The target was a deazaflavin-dependent nitroreductase from Nocardia. The site was a patch of loops, helical segments and a little strand, and the binder was an antibody Fv.

Target sequence: MQREAVAEFRANGGKLGGVYAEFDVLLLTTEGDGGERRTVPVGYARDGERLVVFAADNGRERGPNWFHDLVARPRVEVEVGREVWSMVASVAAGEERKRLWDRQIERWGFLRDMQDAVEWEIPVVIFTR

Starting Fv: VH: QVQLQESGPGLVKPSETLSLTCTVSGFSVSEYIWHWVRQAPGKGLEWLGVISRKGRKRYNTPFTSRLTISVDTSKNQFSLKLSSVTAADTAVYYCAREGTFALDHWGQGTLVTVSS VL: EIVLTQSPDFQSVTPKEKVTITCRASQSVGALLHWYQQKPDQSPKLLIKHASTLESGIPSRFSGSGSGTDFTLTINSLEAEDAATYYCQQTYGVPFTFGQGTKLEIK

Backbone model:
């Protein structure tokens, strides 16, 4: 399932169909506790030189598995288009989180629906090189 | 600038209902997730319950039949009611805000004594 | 219910020493383990969120590590003002339990 999406992404220069067809998508690779690597497609937005993602994916009660991975091990691999970067993840808080969230929810109506579906605050994650 | 302030009676008789209010200033009560935590004298912290942004409530197992948490958006407050209290409910009660899964703001706490 | 067990319960420490406090969860909590400091007659204060992220305004001598079930809070050169009780808390699953606390006193 995720291997098929990764192969499609790479074959099509960083594009995916289906639920991702309307979004800019990156591949995020995180490392779990046992050293296992997870590569998942995630919709993203740009904020200057930074990349911003929203931890709304279904994986467990409080955030997707990749969010827990990157909080524990913040150096991650990010593939955009045909390029792969080593980046550092951080979780946005306070006014910065609010600014990034409010801006994106106006562009991505589905993000409001995702927040309405869960009782926790969807994390906003920032990648920097 | 962000403040949480607990208020309510400091003395409650056994078998009655303990009622506390947390007044929020600096941001809207509807934008965050709110918790109640208590601490009996000389003891550790005990999580009581949570109310989400959409009003969904979860309570610690021993309290499910006695505890009610609610929100009043018009007063920017959230509240706790604990029925049928005993001396074991004597504690300092804290309200707290959850920001991205952690309790990042706490009230000063209010002591409630359950005594005849 | 996820039980958090802290060690030690109490430690008397000399200023400038390195202090290590552990928190062990009865099942995995991912990285949703947080550390709080409580000084006498004060409210708890968040020190470390998500196992290792230092909260804004907290001195850099505090650090956290771990994931899953085993977590550590480290104070790298204890100051007198660090005398307090320290609690871990998981917010992975309801009920969002606390550890029993670790009291640090200055020798």

All structures and binding effects here were computed rather than measured, and may be mistaken. Numbering runs sequentially along each chain, not by an antibody scheme.

In the starting model, target Arg62 formed a salt bridge with VH Glu98, hydrogen-bonded to the backbone of VL Thr91, and lay against VH Phe101, VL Leu32 and VL Phe96. The VH loops also covered the target stretch from Gln115 to Pro123, while VL reached target His68 and Val71.

## VH Y32P and VL T91N

The first mutant changed VH Tyr32 in CDR-H1, which grazed target Glu121, and VL Thr91 in CDR-L3, whose backbone bonded to target Arg62. Together, the changes decreased the predicted affinity, and the starting design stayed. No reliable pose emerged. Proline may have distorted CDR-H1, or asparagine may have unsettled CDR-L3, but the effects could not be separated.

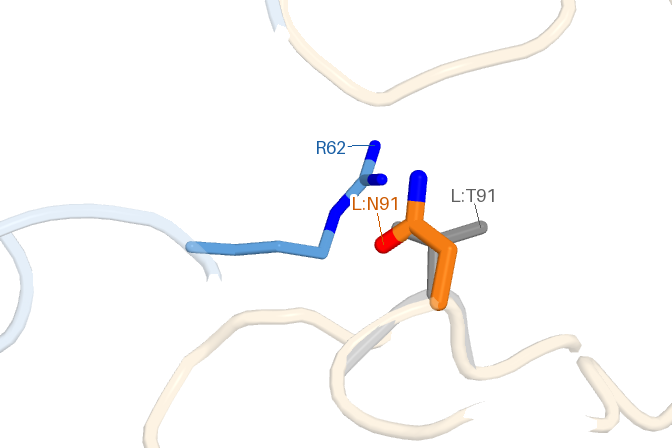
VL T91N is shown beside target Arg62, with the mutant laid onto the earlier design's pose, the old side chain gray, the new one orange and the target blue. Here and below, any dashes link polar atoms that lie close in one sampled model; the text counts only contacts that most of the models share.

## VH A102S and VL K49W

VH Ala102 in CDR-H3 had no consistent target contact, and the framework residue VL Lys49 only brushed target Ala93. This form was predicted to perform better than the starting design, and both mutations were carried forward.

VL Trp49 lay against target Val91 and Ala93, while VH Ser102 found no steady partner. A hydrogen bond from VL Ser67 to target Asp33 disappeared. An indole plausibly suited those small nonpolar side chains better than lysine did, although neither mutation was tested alone.

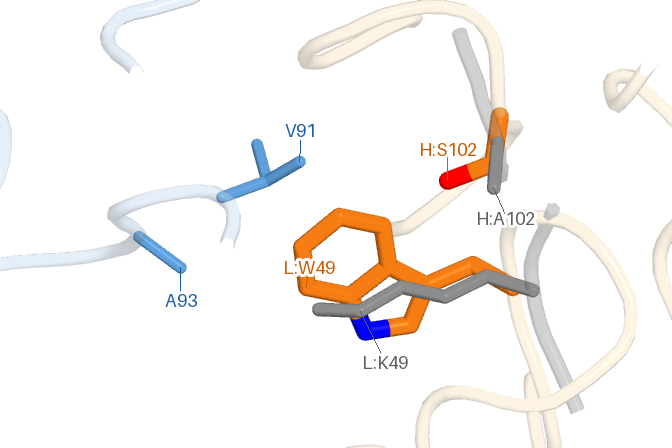
VL K49W and VH A102S are shown with target Val91 and Ala93.

## VH T100W

VH Thr100 in CDR-H3 hydrogen-bonded to target Glu121 through both backbone and side chain, and touched target Pro123. I read the prediction for T100W as a large loss for binding. The mutant could not be placed with confidence. Tryptophan removed the hydroxyl and was probably too bulky for a position held so close to the target.

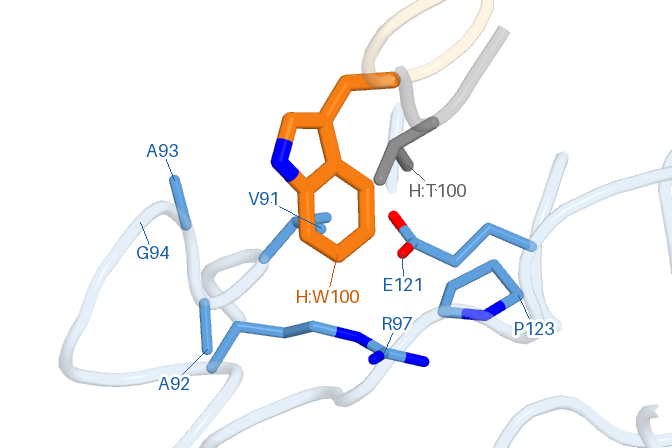
VH T100W is shown among target residues including Val91, Ala92, Glu121 and Pro123.

## VL W49Y and VL T91V

VL Trp49 covered target Val91 and Ala93, and VL Thr91 made the backbone bond to target Arg62. In this double mutant, the modelled interaction was greatly weakened, and no dependable pose remained. Tyrosine offered a smaller ring and valine lacked threonine's hydroxyl, but this comparison could not apportion the loss.

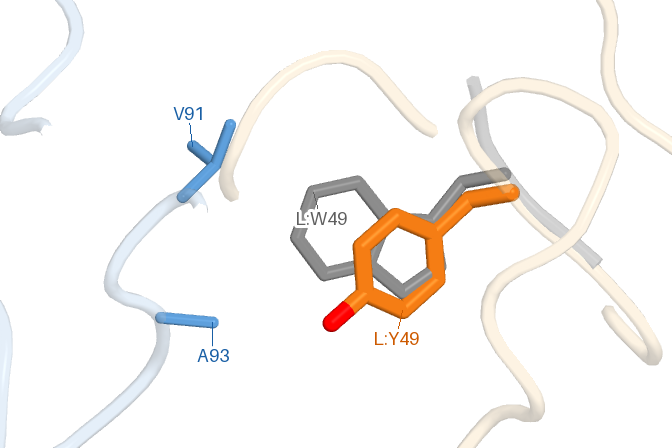
VL W49Y is shown with target Val91 and Ala93.

## VH E98W and VH F101M

In CDR-H3, VH Glu98 paired with target Arg62, and VH Phe101 nestled among target Arg62, Phe67, Trp120 and Pro123. The mutant's computed affinity sank far below that of the best design so far. Its pose was uncertain. Losing a countercharge and an aromatic neighbour together probably left the arginine poorly accommodated, though either mutation might have dominated.

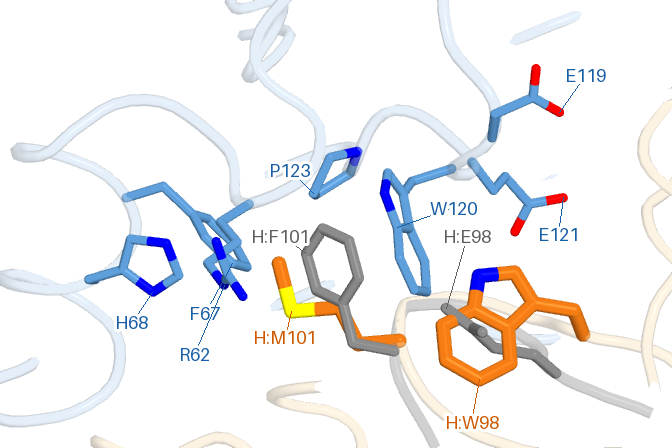
VH E98W and F101M are shown with target residues including Arg62, Phe67, Trp120 and Pro123.

## VH G99R and VH T100R

VH Gly99 made only glancing contact with target Glu121, while VH Thr100 bonded to that glutamate and touched target Pro123. Against the best design so far, the mutant ranked far lower for predicted binding. No convincing complex was obtained. Although arginines could complement a glutamate in charge, I suspect that two such long side chains crowded this part of the loop.

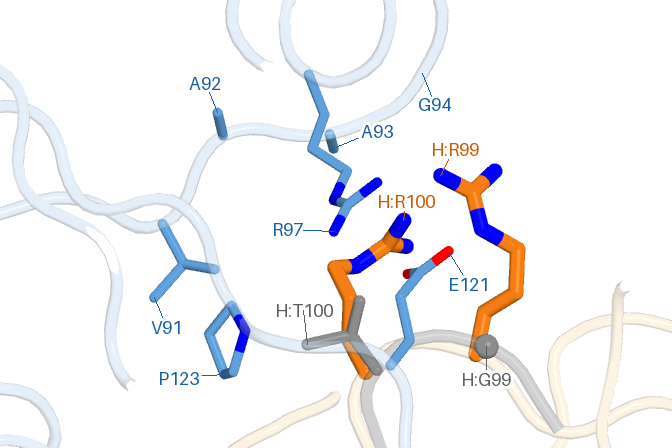
VH G99R and T100R are shown with target residues including Gly94, Arg97, Glu121 and Pro123.

## VH G99D

Here VH Gly99, at the edge of target Glu121, was changed alone. The G99D change increased the predicted affinity and was kept.

VH Asp99 hydrogen-bonded to the backbone of target Gly94, which apparently outweighed having a like charge near Glu121. Elsewhere, VH Glu31 gained a salt bridge to target Lys98, and VL Tyr92 met target His68. VH Arg58 lost a salt bridge to target Glu61, and VH Thr100 lost contact with target Pro123, so the benefit may have involved a wider resettling of the interface.

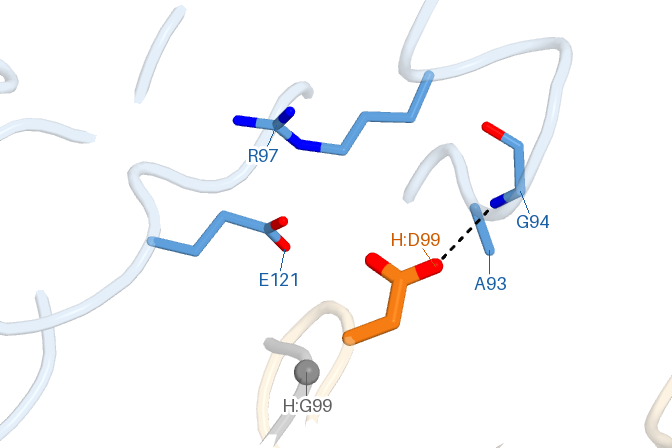
VH G99D is shown with target Ala93, Gly94, Arg97 and Glu121.

## VL T91V

This mutation swapped a hydroxyl for a methyl at VL Thr91, the backbone partner of target Arg62. The T91V form was predicted to perform far worse than the best design so far, and it gave no trustworthy pose.

Valine retained the backbone atoms, so the threonine side chain probably helped to position them. That would also fit the earlier asparagine mutant, with its different polar geometry. T91V could account for the loss seen when it accompanied W49Y, leaving the tyrosine's effect unknown.

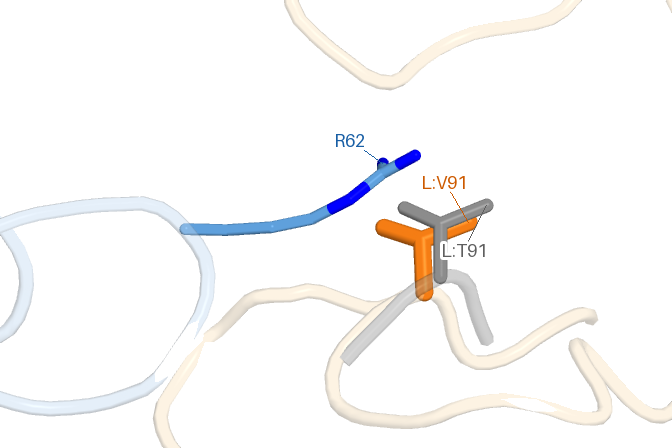
VL T91V is shown beside target Arg62.

## VH I33F

VH Ile33 in CDR-H1 rested against target Trp120 and Glu121. As I saw it, I33F was a predicted loss for binding. Phenylalanine kept both neighbours and added target Glu119, so the contacts did not explain the result. The rigid ring may simply have fitted less comfortably than the smaller, branched isoleucine.

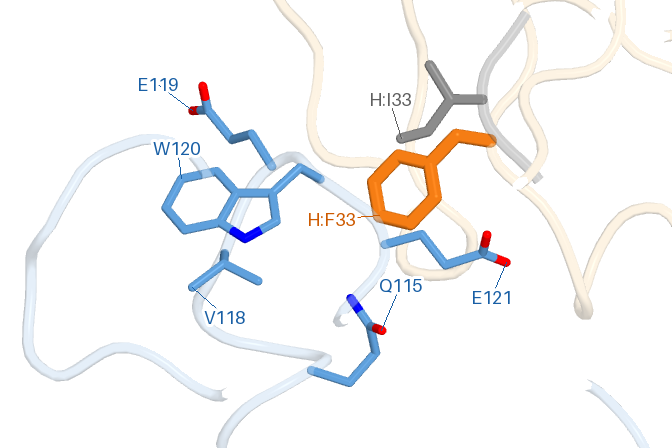
VH I33F is shown with target residues including Glu119, Trp120 and Glu121.

## VL F96W

VL Phe96 in CDR-L3 lay against target Arg62. In the F96W mutant, the computed interaction was severely weakened, and the binding geometry was unresolved. Tryptophan often pairs well with arginine, so the likelier difficulty was fitting a larger ring among the residues already around it.

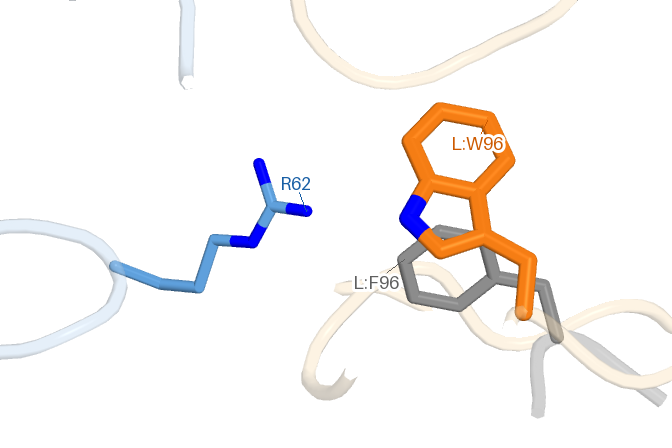
VL F96W is shown beside target Arg62.

## VH R58Y

By this stage, VH Arg58 in CDR-H2 had no persistent target contact. With R58Y, the expected affinity rose far above that of the best design so far, and the mutation was carried forward.

VH Tyr58 settled against target Trp120, as did VH Val50 and Ser52, and VH Arg53 gained a backbone-to-backbone hydrogen bond with target Glu119. In exchange, VH Lys54 left target Asp116, VH Thr100 lost its side-chain bond to target Glu121, and VH Phe101 left Trp120. The tyrosine probably helped CDR-H2 enclose the indole in a way that the flexible, charged arginine had not.

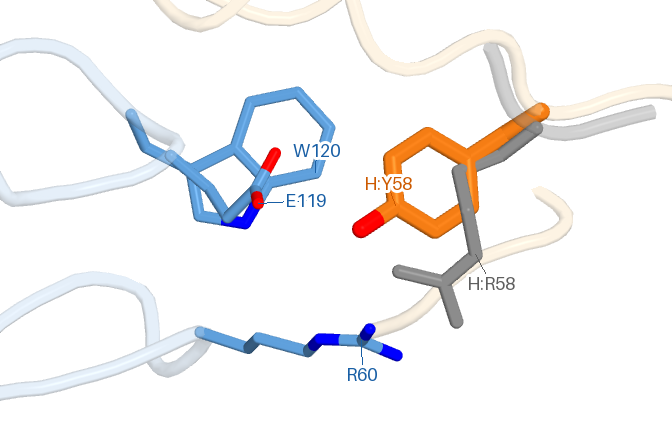
VH R58Y is shown with target Arg60, Glu119 and Trp120.

## VH R53G

Besides its backbone bond, VH Arg53 in CDR-H2 lay along target Gln115, Glu119 and Trp120. Compared with the best design so far, R53G ranked lower for predicted binding.

Glycine kept the backbone bond but lost the packing, suggesting that the side chain contributed in its own right. VH Thr100 also regained contact with target Pro123 and lost a hydrogen bond to the backbone of target Ala92.

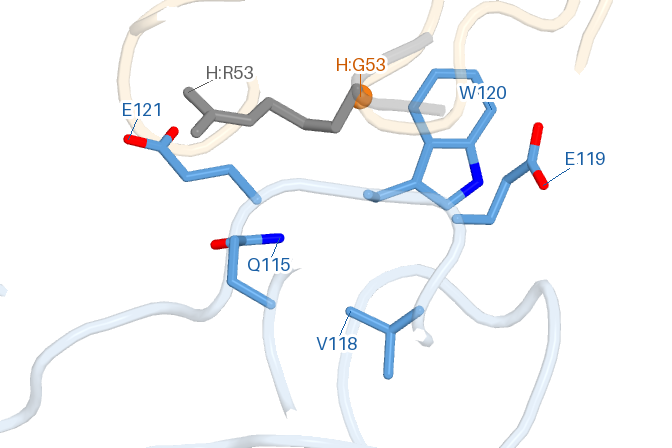
VH R53G is shown with target residues including Gln115, Glu119 and Trp120.

## VH R56Y

VH Arg56 in CDR-H2 touched target Glu119 and sat near the like charge of target Arg60. The R56Y change decreased the modelled affinity.

Tyrosine still touched Glu119, but the bond from VH Thr100 to target Ala92 was lost. A positive charge near the glutamate may have been worth more than relief from repulsion by Arg60.

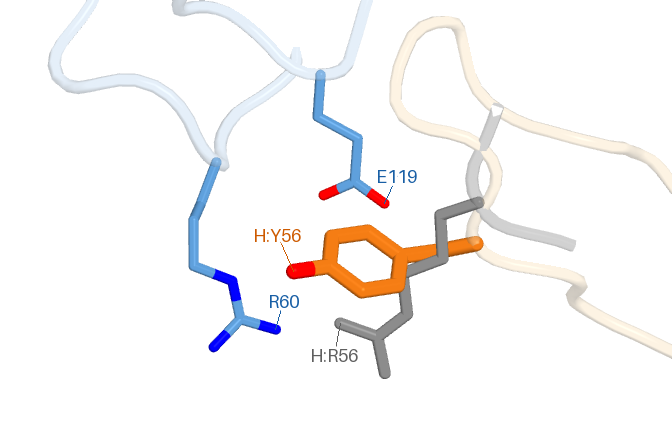
VH R56Y is shown with target Arg60 and Glu119.

## VH R53E

This mutation reversed the charge of VH Arg53, which contacted target Gln115, Glu119 and Trp120. The R53E form was predicted to perform far worse than the best design so far, and it could not be reliably positioned. Since glycine had cost less, the carboxylate probably added a penalty of its own, most plausibly repulsion from target Glu119 and nearby acidic residues.

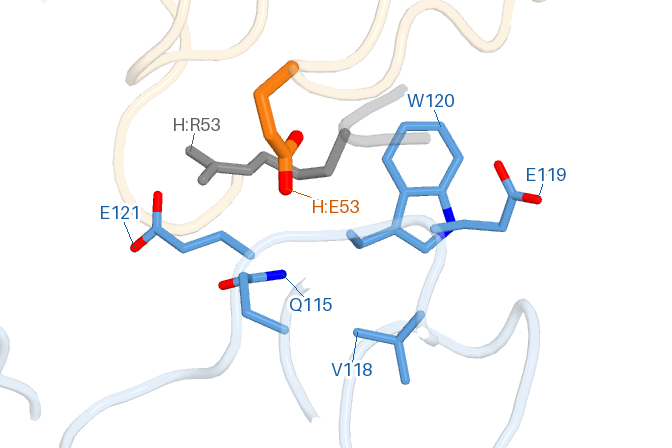
VH R53E, laid onto the earlier design's pose, is shown with target residues including Gln115, Glu119 and Trp120.

## The best design and the target's preferences

The best design overall carried VH R58Y, G99D and A102S with VL K49W. Its predicted binding was far better than that of the start, and its interface was modelled with confidence.

Final Fv: VH: QVQLQESGPGLVKPSETLSLTCTVSGFSVSEYIWHWVRQAPGKGLEWLGVISRKGRKYYNTPFTSRLTISVDTSKNQFSLKLSSVTAADTAVYYCAREDTFSLDHWGQGTLVTVSS VL: EIVLTQSPDFQSVTPKEKVTITCRASQSVGALLHWYQQKPDQSPKLLIWHASTLESGIPSRFSGSGSGTDFTLTINSLEAEDAATYYCQQTYGVPFTFGQGTKLEIK

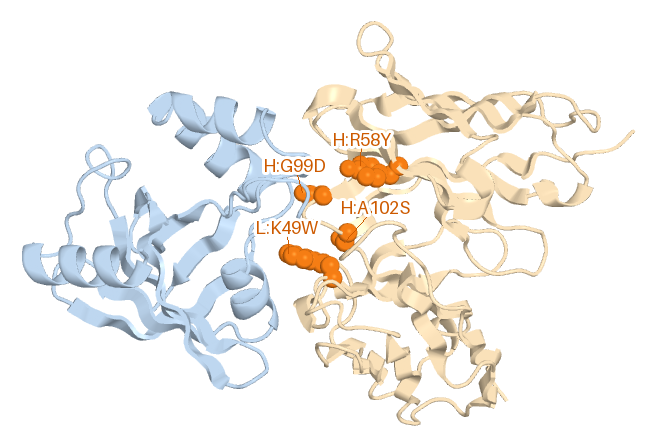
The whole final complex is shown with the target pale blue, the binder pale orange and the side chains that differ from the start as orange spheres.

The predictions favored a binder built around target Arg62 and Trp120. At the arginine, they favored an acid at VH 98 and phenylalanine at VH 101, tested only as a pair, along with threonine at VL 91 and phenylalanine at VL 96. Around the tryptophan and neighbouring Glu119, they favored tyrosine at VH 58, the compact isoleucine at VH 33, and arginines at VH 53 and 56.

Along target Val91 to Gly94, they favored small hydrogen-bonding residues, aspartate at VH 99 and threonine at VH 100. A broad aromatic at VL 49 probably helped too, though it arrived together with VH Ser102. They argued against larger rings at VH 33 or VL 96, bulky residues at VH 100, valine at VL 91, tyrosine at VH 56, and glycine or especially an acid at VH 53.